# A helical minibinder against a Parapedobacter DUF2383 protein

The starting design was an 87-residue minibinder that laid its first two helices against a largely helical face of its target, a DUF2383 domain-containing protein from Parapedobacter. All structures and binding effects described here were predicted, and none was measured.

Target sequence: MENLNITMECLHDLVAFHTERIKGYETLLTALPPESQHLTTLFDAFIKQSVDMKAELLGAAGAVWGAGEKQAQQQGKFGLAWSVVKAVFSSRMPTYPLEKCKSGENALLIAYHSIEGTEGLHPSVRTLVNRQKREVIDARDWIVPFERRGTPPSHRQLATVS

Starting binder sequence: MKLDKKNEEFKKLLEIAVDFIKEYKSDKDILKDVLEVIKVAYEENKGKFDDEKFKKYLIEALKEAYEALDGKYEGNPEDLLEEFKKL

This is the structural model for those sequences.
Amino acid sequence: MENLNITMECLHDLVAFHTERIKGYETLLTALPPESQHLTTLFDAFIKQSVDMKAELLGAAGAVWGAGEKQAQQQGKFGLAWSVVKAVFSSRMPTYPLEKCKSGENALLIAYHSIEGTEGLHPSVRTLVNRQKREVIDARDWIVPFERRGTPPSHRQLATVS
Amino acid sequence: MKLDKKNEEFKKLLEIAVDFIKEYKSDKDILKDVLEVIKVAYEENKGKFDDEKFKKYLIEALKEAYEALDGKYEGNPEDLLEEFKKL
Repeated sequence: MENLNITMECLHDLVAFHTERIKGYETLLTALPPESQHLTTLFDAFIKQSVDMKAELLGAAGAVWGAGEKQAQQQGKFGLAWSVVKAVFSSRMPTYPLEKCKSGENALLIAYHSIEGTEGLHPSVRTLVNRQKREVIDARDWIVPFERRGTPPSHRQLATVS
Repeated sequence: MKLDKKNEEFKKLLEIAVDFIKEYKSDKDILKDVLEVIKVAYEENKGKFDDEKFKKYLIEALKEAYEALDGKYEGNPEDLLEEFKKL
């Protein structure tokens, strides 16, 4: 029972983070200037990534949960992390601030890091969380090349950096 | 006091952030990137917490993170706070 409750809380938190990430990038897409088409490709990729990851998390929740109603209104251990993700993607100033996108991605990764280390997490969910964390790290590492060109991550950048 | 709850949330966020920095210390930008997350959280919650407690927690967190990255932190913690405000 304790493992089930902890696992469901963690899954719920990650689903909520991905929901905010999708909303954030959808909002940014509607505000992009026409000359920023390369950012459209990046933001669409992040939205698709979150849609797919959210589906995986919901599937895992269904496999673990069963048929009961859950109490989803309890704020989790990530209250401020939620506010960071929400704030980044709900900015009052509709600019194309890749630096703020990087902050949002790092807030998501901080949440993944903490959840991955949570005692009592179901082993299959821990495996899923670890894989998703790695995929989000890879996605984050593409932000800098799109923003700066010539400030690569450690070794995973586009072949045509110029 | 009600401000104490938000300050405890910041303390927890800073502890997680330091742990995250330690895991990704090979990323030369990790300290700056994580501080940007903390700055956004700070700005979004201005007035809802005790600023002096936050500053104390932040200084302690930054010293721990810096030591994990390169060794002992050099310099004045107040200078580090000024750098935080410039991010």

On binder helix 1, E9 lay against target L80, I16 against target S114, and F20 across target L109, I110 and H113. Farther along, E23 formed a hydrogen bond to target H113 and a salt bridge with target K133, while Y24 rested on target I137. On helix 2, D33 paired with target K102, V37 covered target N106, A107 and I110, and V40 and E44 met target V88 and A87, respectively.

Each variant was made from the template, meaning the best design up to that point. Residues belong to the binder unless marked as the target's.

## The two contact helices

The Y24Q/A41F variant was predicted to bind much more tightly than the starting design. Glutamine gave up the tyrosine's contact with target I137 and formed a hydrogen bond to target R140. At position 41, alanine had scarcely reached target V84, whereas phenylalanine packed against it. Either the polar bond or the added nonpolar burial could have helped, but their contributions were not separated. This variant became the template.

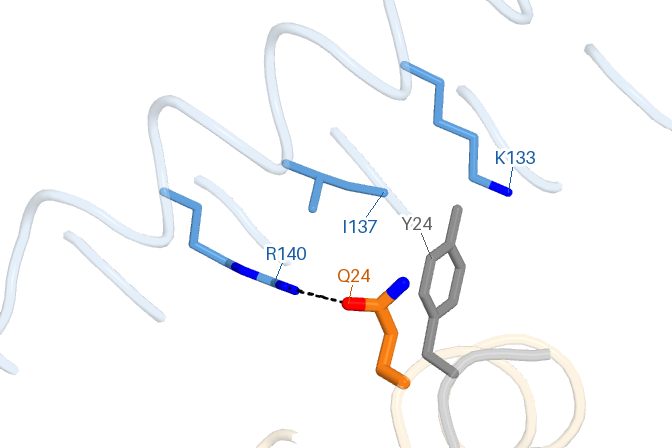
Y24Q is shown with the old side chain in gray, the new one in orange, and target K133, I137 and R140 in blue. Each close-up shows one of several predicted models, with close polar atoms joined by dashes; the description keeps to bonds found in a majority of the models.

L13Y/V37K was far inferior by the score. In the template, L13 touched target V84, and V37 sat among target V84, S103, N106 and A107. The variant could not be placed reliably, so its contacts were unknown. A bulkier ring and a long, charged side chain may have fitted these close quarters poorly. Neither was kept.

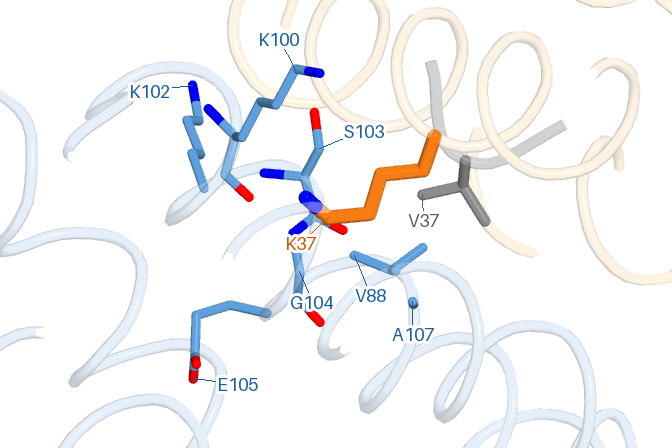
V37K is shown with the variant superimposed on the template's pose, near target V88, K102, S103 and A107.

The calculation strongly disfavored F20V/E44W, and the template stood. F20 had spanned target L109, I110 and H113, while E44 had touched target A87. Again, no dependable arrangement of the complex emerged. Valine was probably too short to replace the ring, although the bulky tryptophan could also have been responsible.

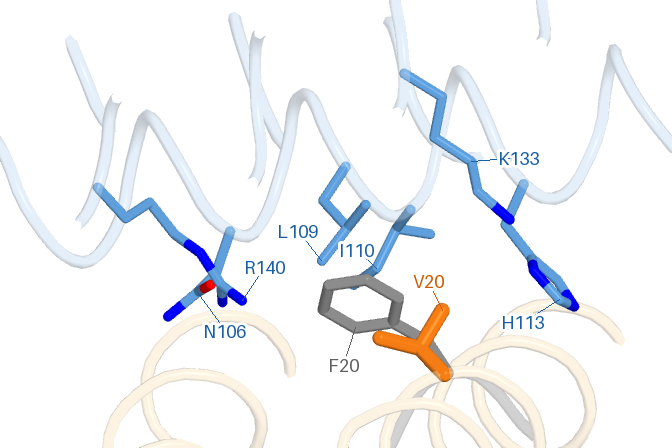
F20V is shown with nearby target residues, including L109, I110 and H113.

With L13G/A17G, the binder was predicted to bind much more weakly. L13 had packed against target V84 and A17 had grazed target I110, but neither glycine held a stable contact. The salt bridge from D33 to target K102 also disappeared. Glycine offers no side chain for packing and tends to destabilize helices, and both effects may have mattered. The pair was discarded.

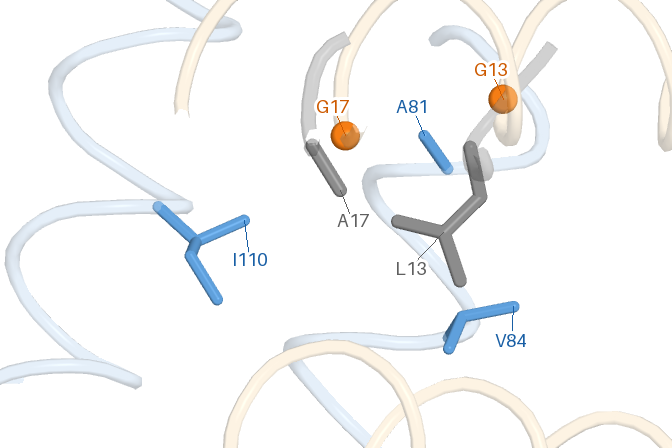
L13G/A17G is shown with target A81, V84 and I110.

Q24E/I30Y was far inferior to the template by the score and was dropped. Position 24 exchanged its hydrogen bond to target R140 for a salt bridge with target K133. Y30 packed against target R140, which I30 had only brushed. Elsewhere, F20 lost target I110 and D33 lost its pairing with target K102, suggesting that the new contacts came at the expense of the overall fit.

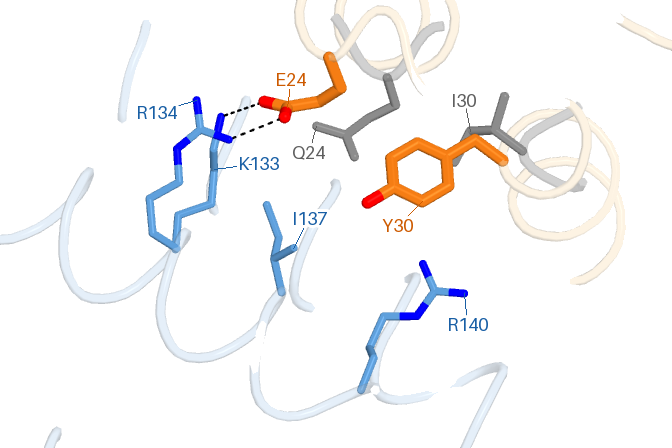
Q24E/I30Y is shown with the template superimposed on the variant's pose, beside target K133, R134, I137 and R140.

## Helix 2 and its neighbors on helix 1

The calculation favored D33E/V40I. The longer acid at position 33 traded the salt bridge with target K102 for a hydrogen bond to target N106. Position 40 kept target V88 but shifted its other contact from target A87 to M93, in a target loop. Each substitution added one carbon, and the extra reach may have improved the fit at either site. Both entered the template.

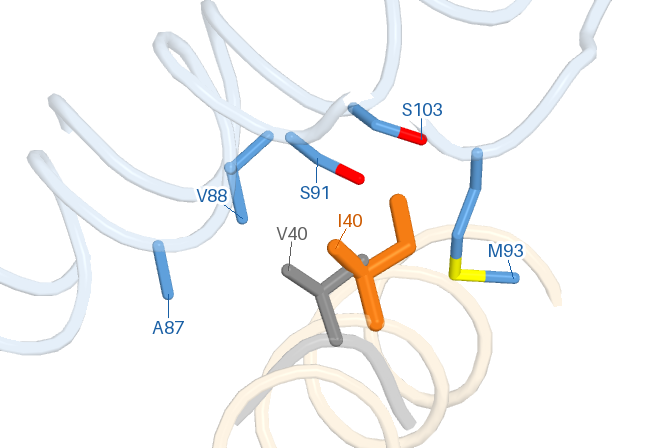
V40I is shown with target A87, V88, S91, M93 and S103.

I38F/L81I was superior by the score and became the next template. I38 had made no lasting contact, whereas F38 reached target I110. Position 81, on helix 4, had no stable target contact with either side chain. Packing also shifted nearby: F10 gained target L80, L13 moved from target V84 to target A81, and A17 gained target I110 as V37 lost it. Better coverage of this nonpolar surface was a plausible cause, though an indirect effect of L81I could not be excluded.

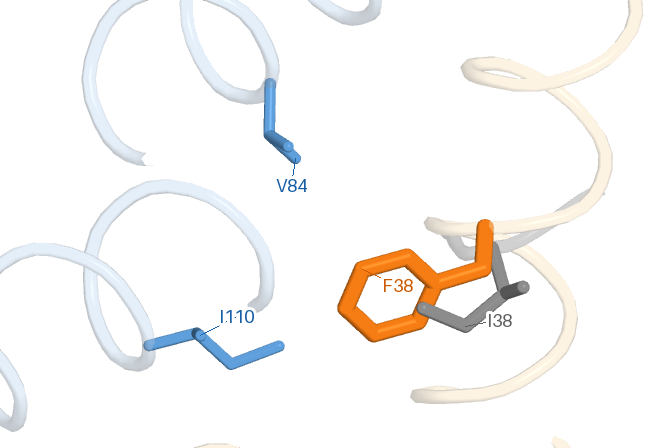
I38F is shown with target V84 and I110.

The D19E/V37S variant was predicted to bind far more weakly and was set aside. Position 19 formed a hydrogen bond to target H113 with either acid. Serine replaced the valine's packing against target S103, N106 and A107 with a hydrogen bond to the backbone of target S103. F20 also lost target H113. Gains elsewhere, including a salt bridge from E33 to target K102, did not compensate. Together with the earlier lysine variant, this suggested that position 37 needed a compact nonpolar side chain, although neither substitution was tested alone.

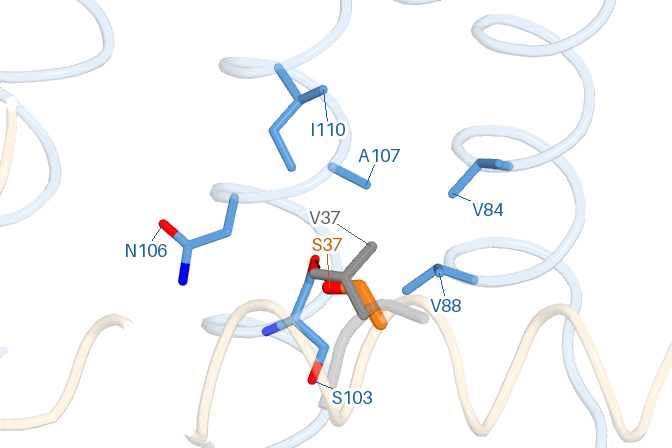
V37S is shown among target residues that include S103, N106 and A107.

I16E/F41W was disfavored by the calculation, leaving the template unchanged. Glutamate kept the isoleucine's contact with target S114 but lost target H113. Tryptophan still covered target L80 and V84, and it formed a hydrogen bond to target S83 where phenylalanine had packed. E23 gained a hydrogen bond to target H113. The cost of partly burying a charge, or of accommodating a larger ring, may have outweighed these bonds.

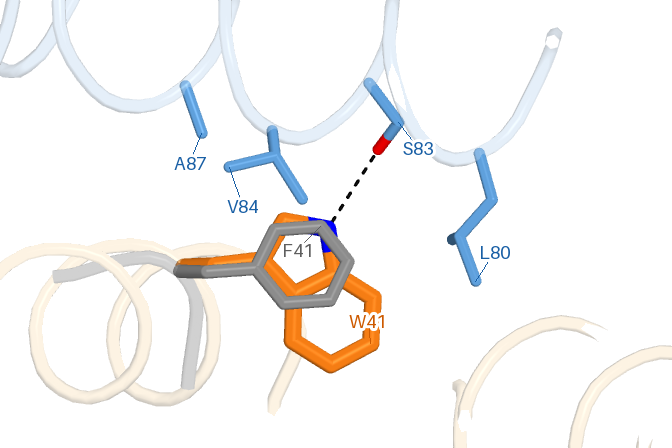
F41W is shown with target L80, S83, V84 and A87.

By the score, I30H/I40F was far inferior. Histidine formed hydrogen bonds to target R140 and D141, whereas isoleucine had made only glancing contacts. I40 lay against target V88 and P94 in this template, but F40 touched only target M93. F20 moved off target I110, and the hydrogen bonds from E33 to target N106 and from E44 to target S91 were lost. One or both rings may have displaced the binder, and neither was retained.

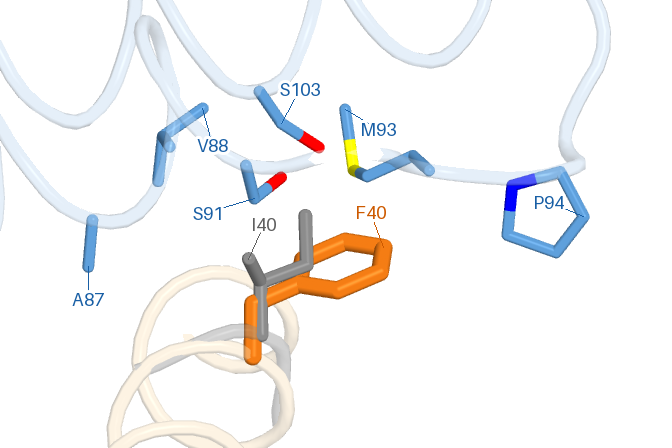
I40F is shown near target V88 and the target loop residues S91, M93 and P94.

## The ends of helix 1 and the surface between them

E9V/F10Y was predicted to bind much more weakly and was not adopted. E9 had grazed target L80 and F10 had packed against it, but neither replacement maintained a target contact. F41 also lost target L80, A17 lost target I110, and L13 slipped from target A81 back to target V84. This wider disturbance of nonpolar packing probably contributed to the decline.

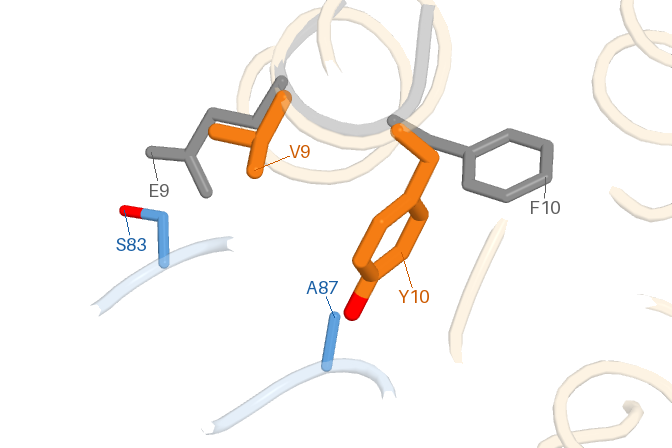
E9V/F10Y is shown with the template superimposed on the variant's pose, alongside target S83 and A87.

The calculation disfavored K6I/V34E, so the template was retained. Position 6 lost its faint contact with target L80. E34 kept the valine's contact with target I110 and added target N106. Meanwhile, E33 switched from target N106 to target K102, and F20 left target I110 for target I137. A carboxylate may have been a poor neighbor for the nonpolar target I110.

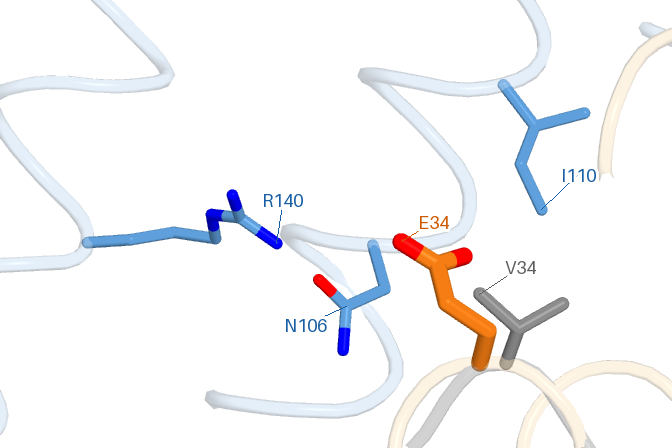
V34E is shown with target N106, I110 and R140.

E23M/I40V was inferior by the score and was not carried forward. Methionine removed a likely repulsion from target E116, but also the salt bridge with target K133. It packed against target H113, which F20 ceased to touch. Valine at position 40 kept target V88 and met target M93 instead of target P94. The lost charge pair and the altered packing were both possible causes.

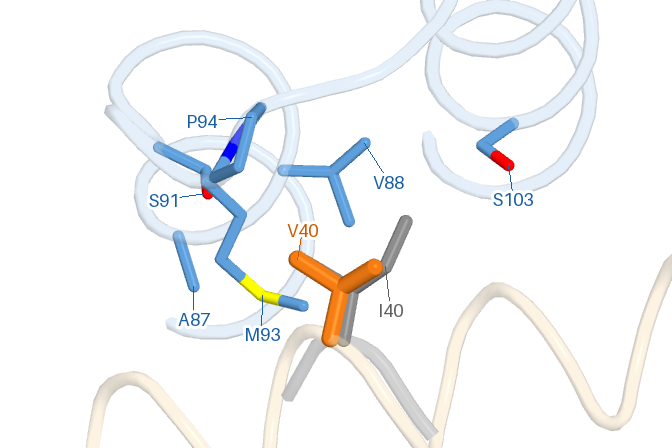
I40V is shown with target residues including V88, M93 and P94.

K6M/F10Y was about equal to the template by the score and did not replace it. Methionine, like lysine, only skimmed target L80, and tyrosine touched that residue more lightly than phenylalanine had. E43 gained target M93, while F38 lost target I110. Because F10Y was tolerated here, the earlier large decline more likely arose from E9V or from that particular combination.

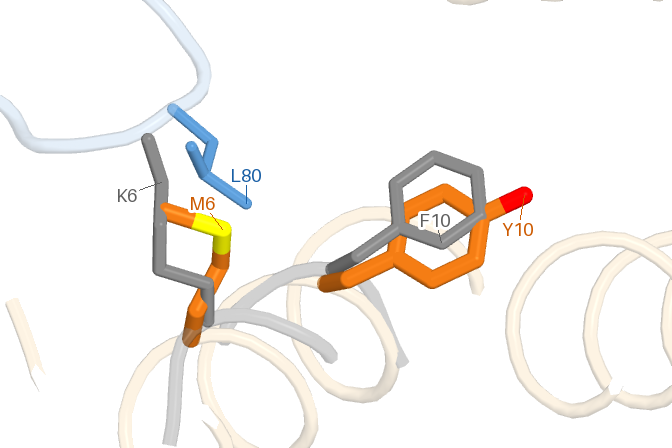
K6M/F10Y is shown with target L80.

F10R/I16V was predicted to bind about as tightly as the template, which stayed in place. Arginine still packed against target L80, perhaps through its hydrocarbon stem, and valine preserved the contacts with target H113 and S114. L13 lost target A81. The retained packing at both substituted positions may explain why so little changed.

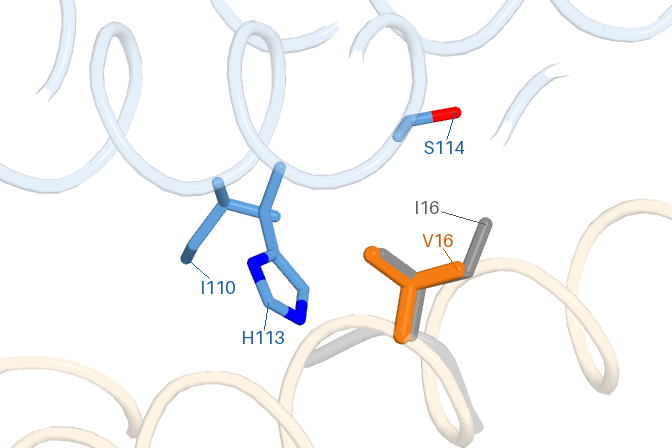
I16V is shown with target I110, H113 and S114.

## The whole interface

The best design was the template established by I38F/L81I. It carried Y24Q/D33E/I38F/V40I/A41F/L81I, had a confidently modelled interface, and was predicted to bind much more tightly than the starting design.

Final binder sequence: MKLDKKNEEFKKLLEIAVDFIKEQKSDKDILKEVLEVFKIFYEENKGKFDDEKFKKYLIEALKEAYEALDGKYEGNPEDLIEEFKKL

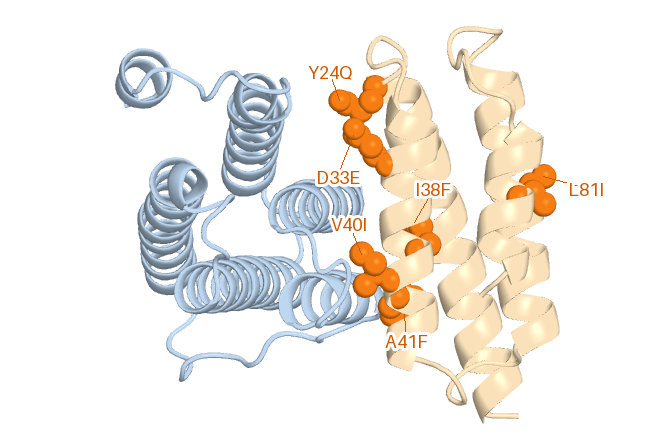
The final complex is shown with the target in pale blue, the binder in pale orange, and the side chains that differ from the start as orange spheres.

Because substitutions came in pairs, the preferences of single positions remained inferences. The predictions favored a continuous nonpolar center, with A17, F20, V34 and F38 around target I110 and a compact V37 against target S103, N106 and A107. Beside it, they favored leucine at 13 and phenylalanine at 41 over the stretch from target L80 to V84, and isoleucine at 40 by target V88. Position 16 accepted either isoleucine or valine, and position 10 tolerated several large side chains.

Around this center, the favored design supplied polar partners: D19 for target H113, E23 for target K133, Q24 for target R140, E33 for target N106 and E44 for target S91. The predictions argued against glycines at 13 and 17, a small residue at 20, charged or polar residues at 16, 34 and 37, and rings at 30 and 40. Above all, they favored preserving the central packing, since variants that gained a hydrogen bond or salt bridge while F20 lost a contact were consistently disfavored.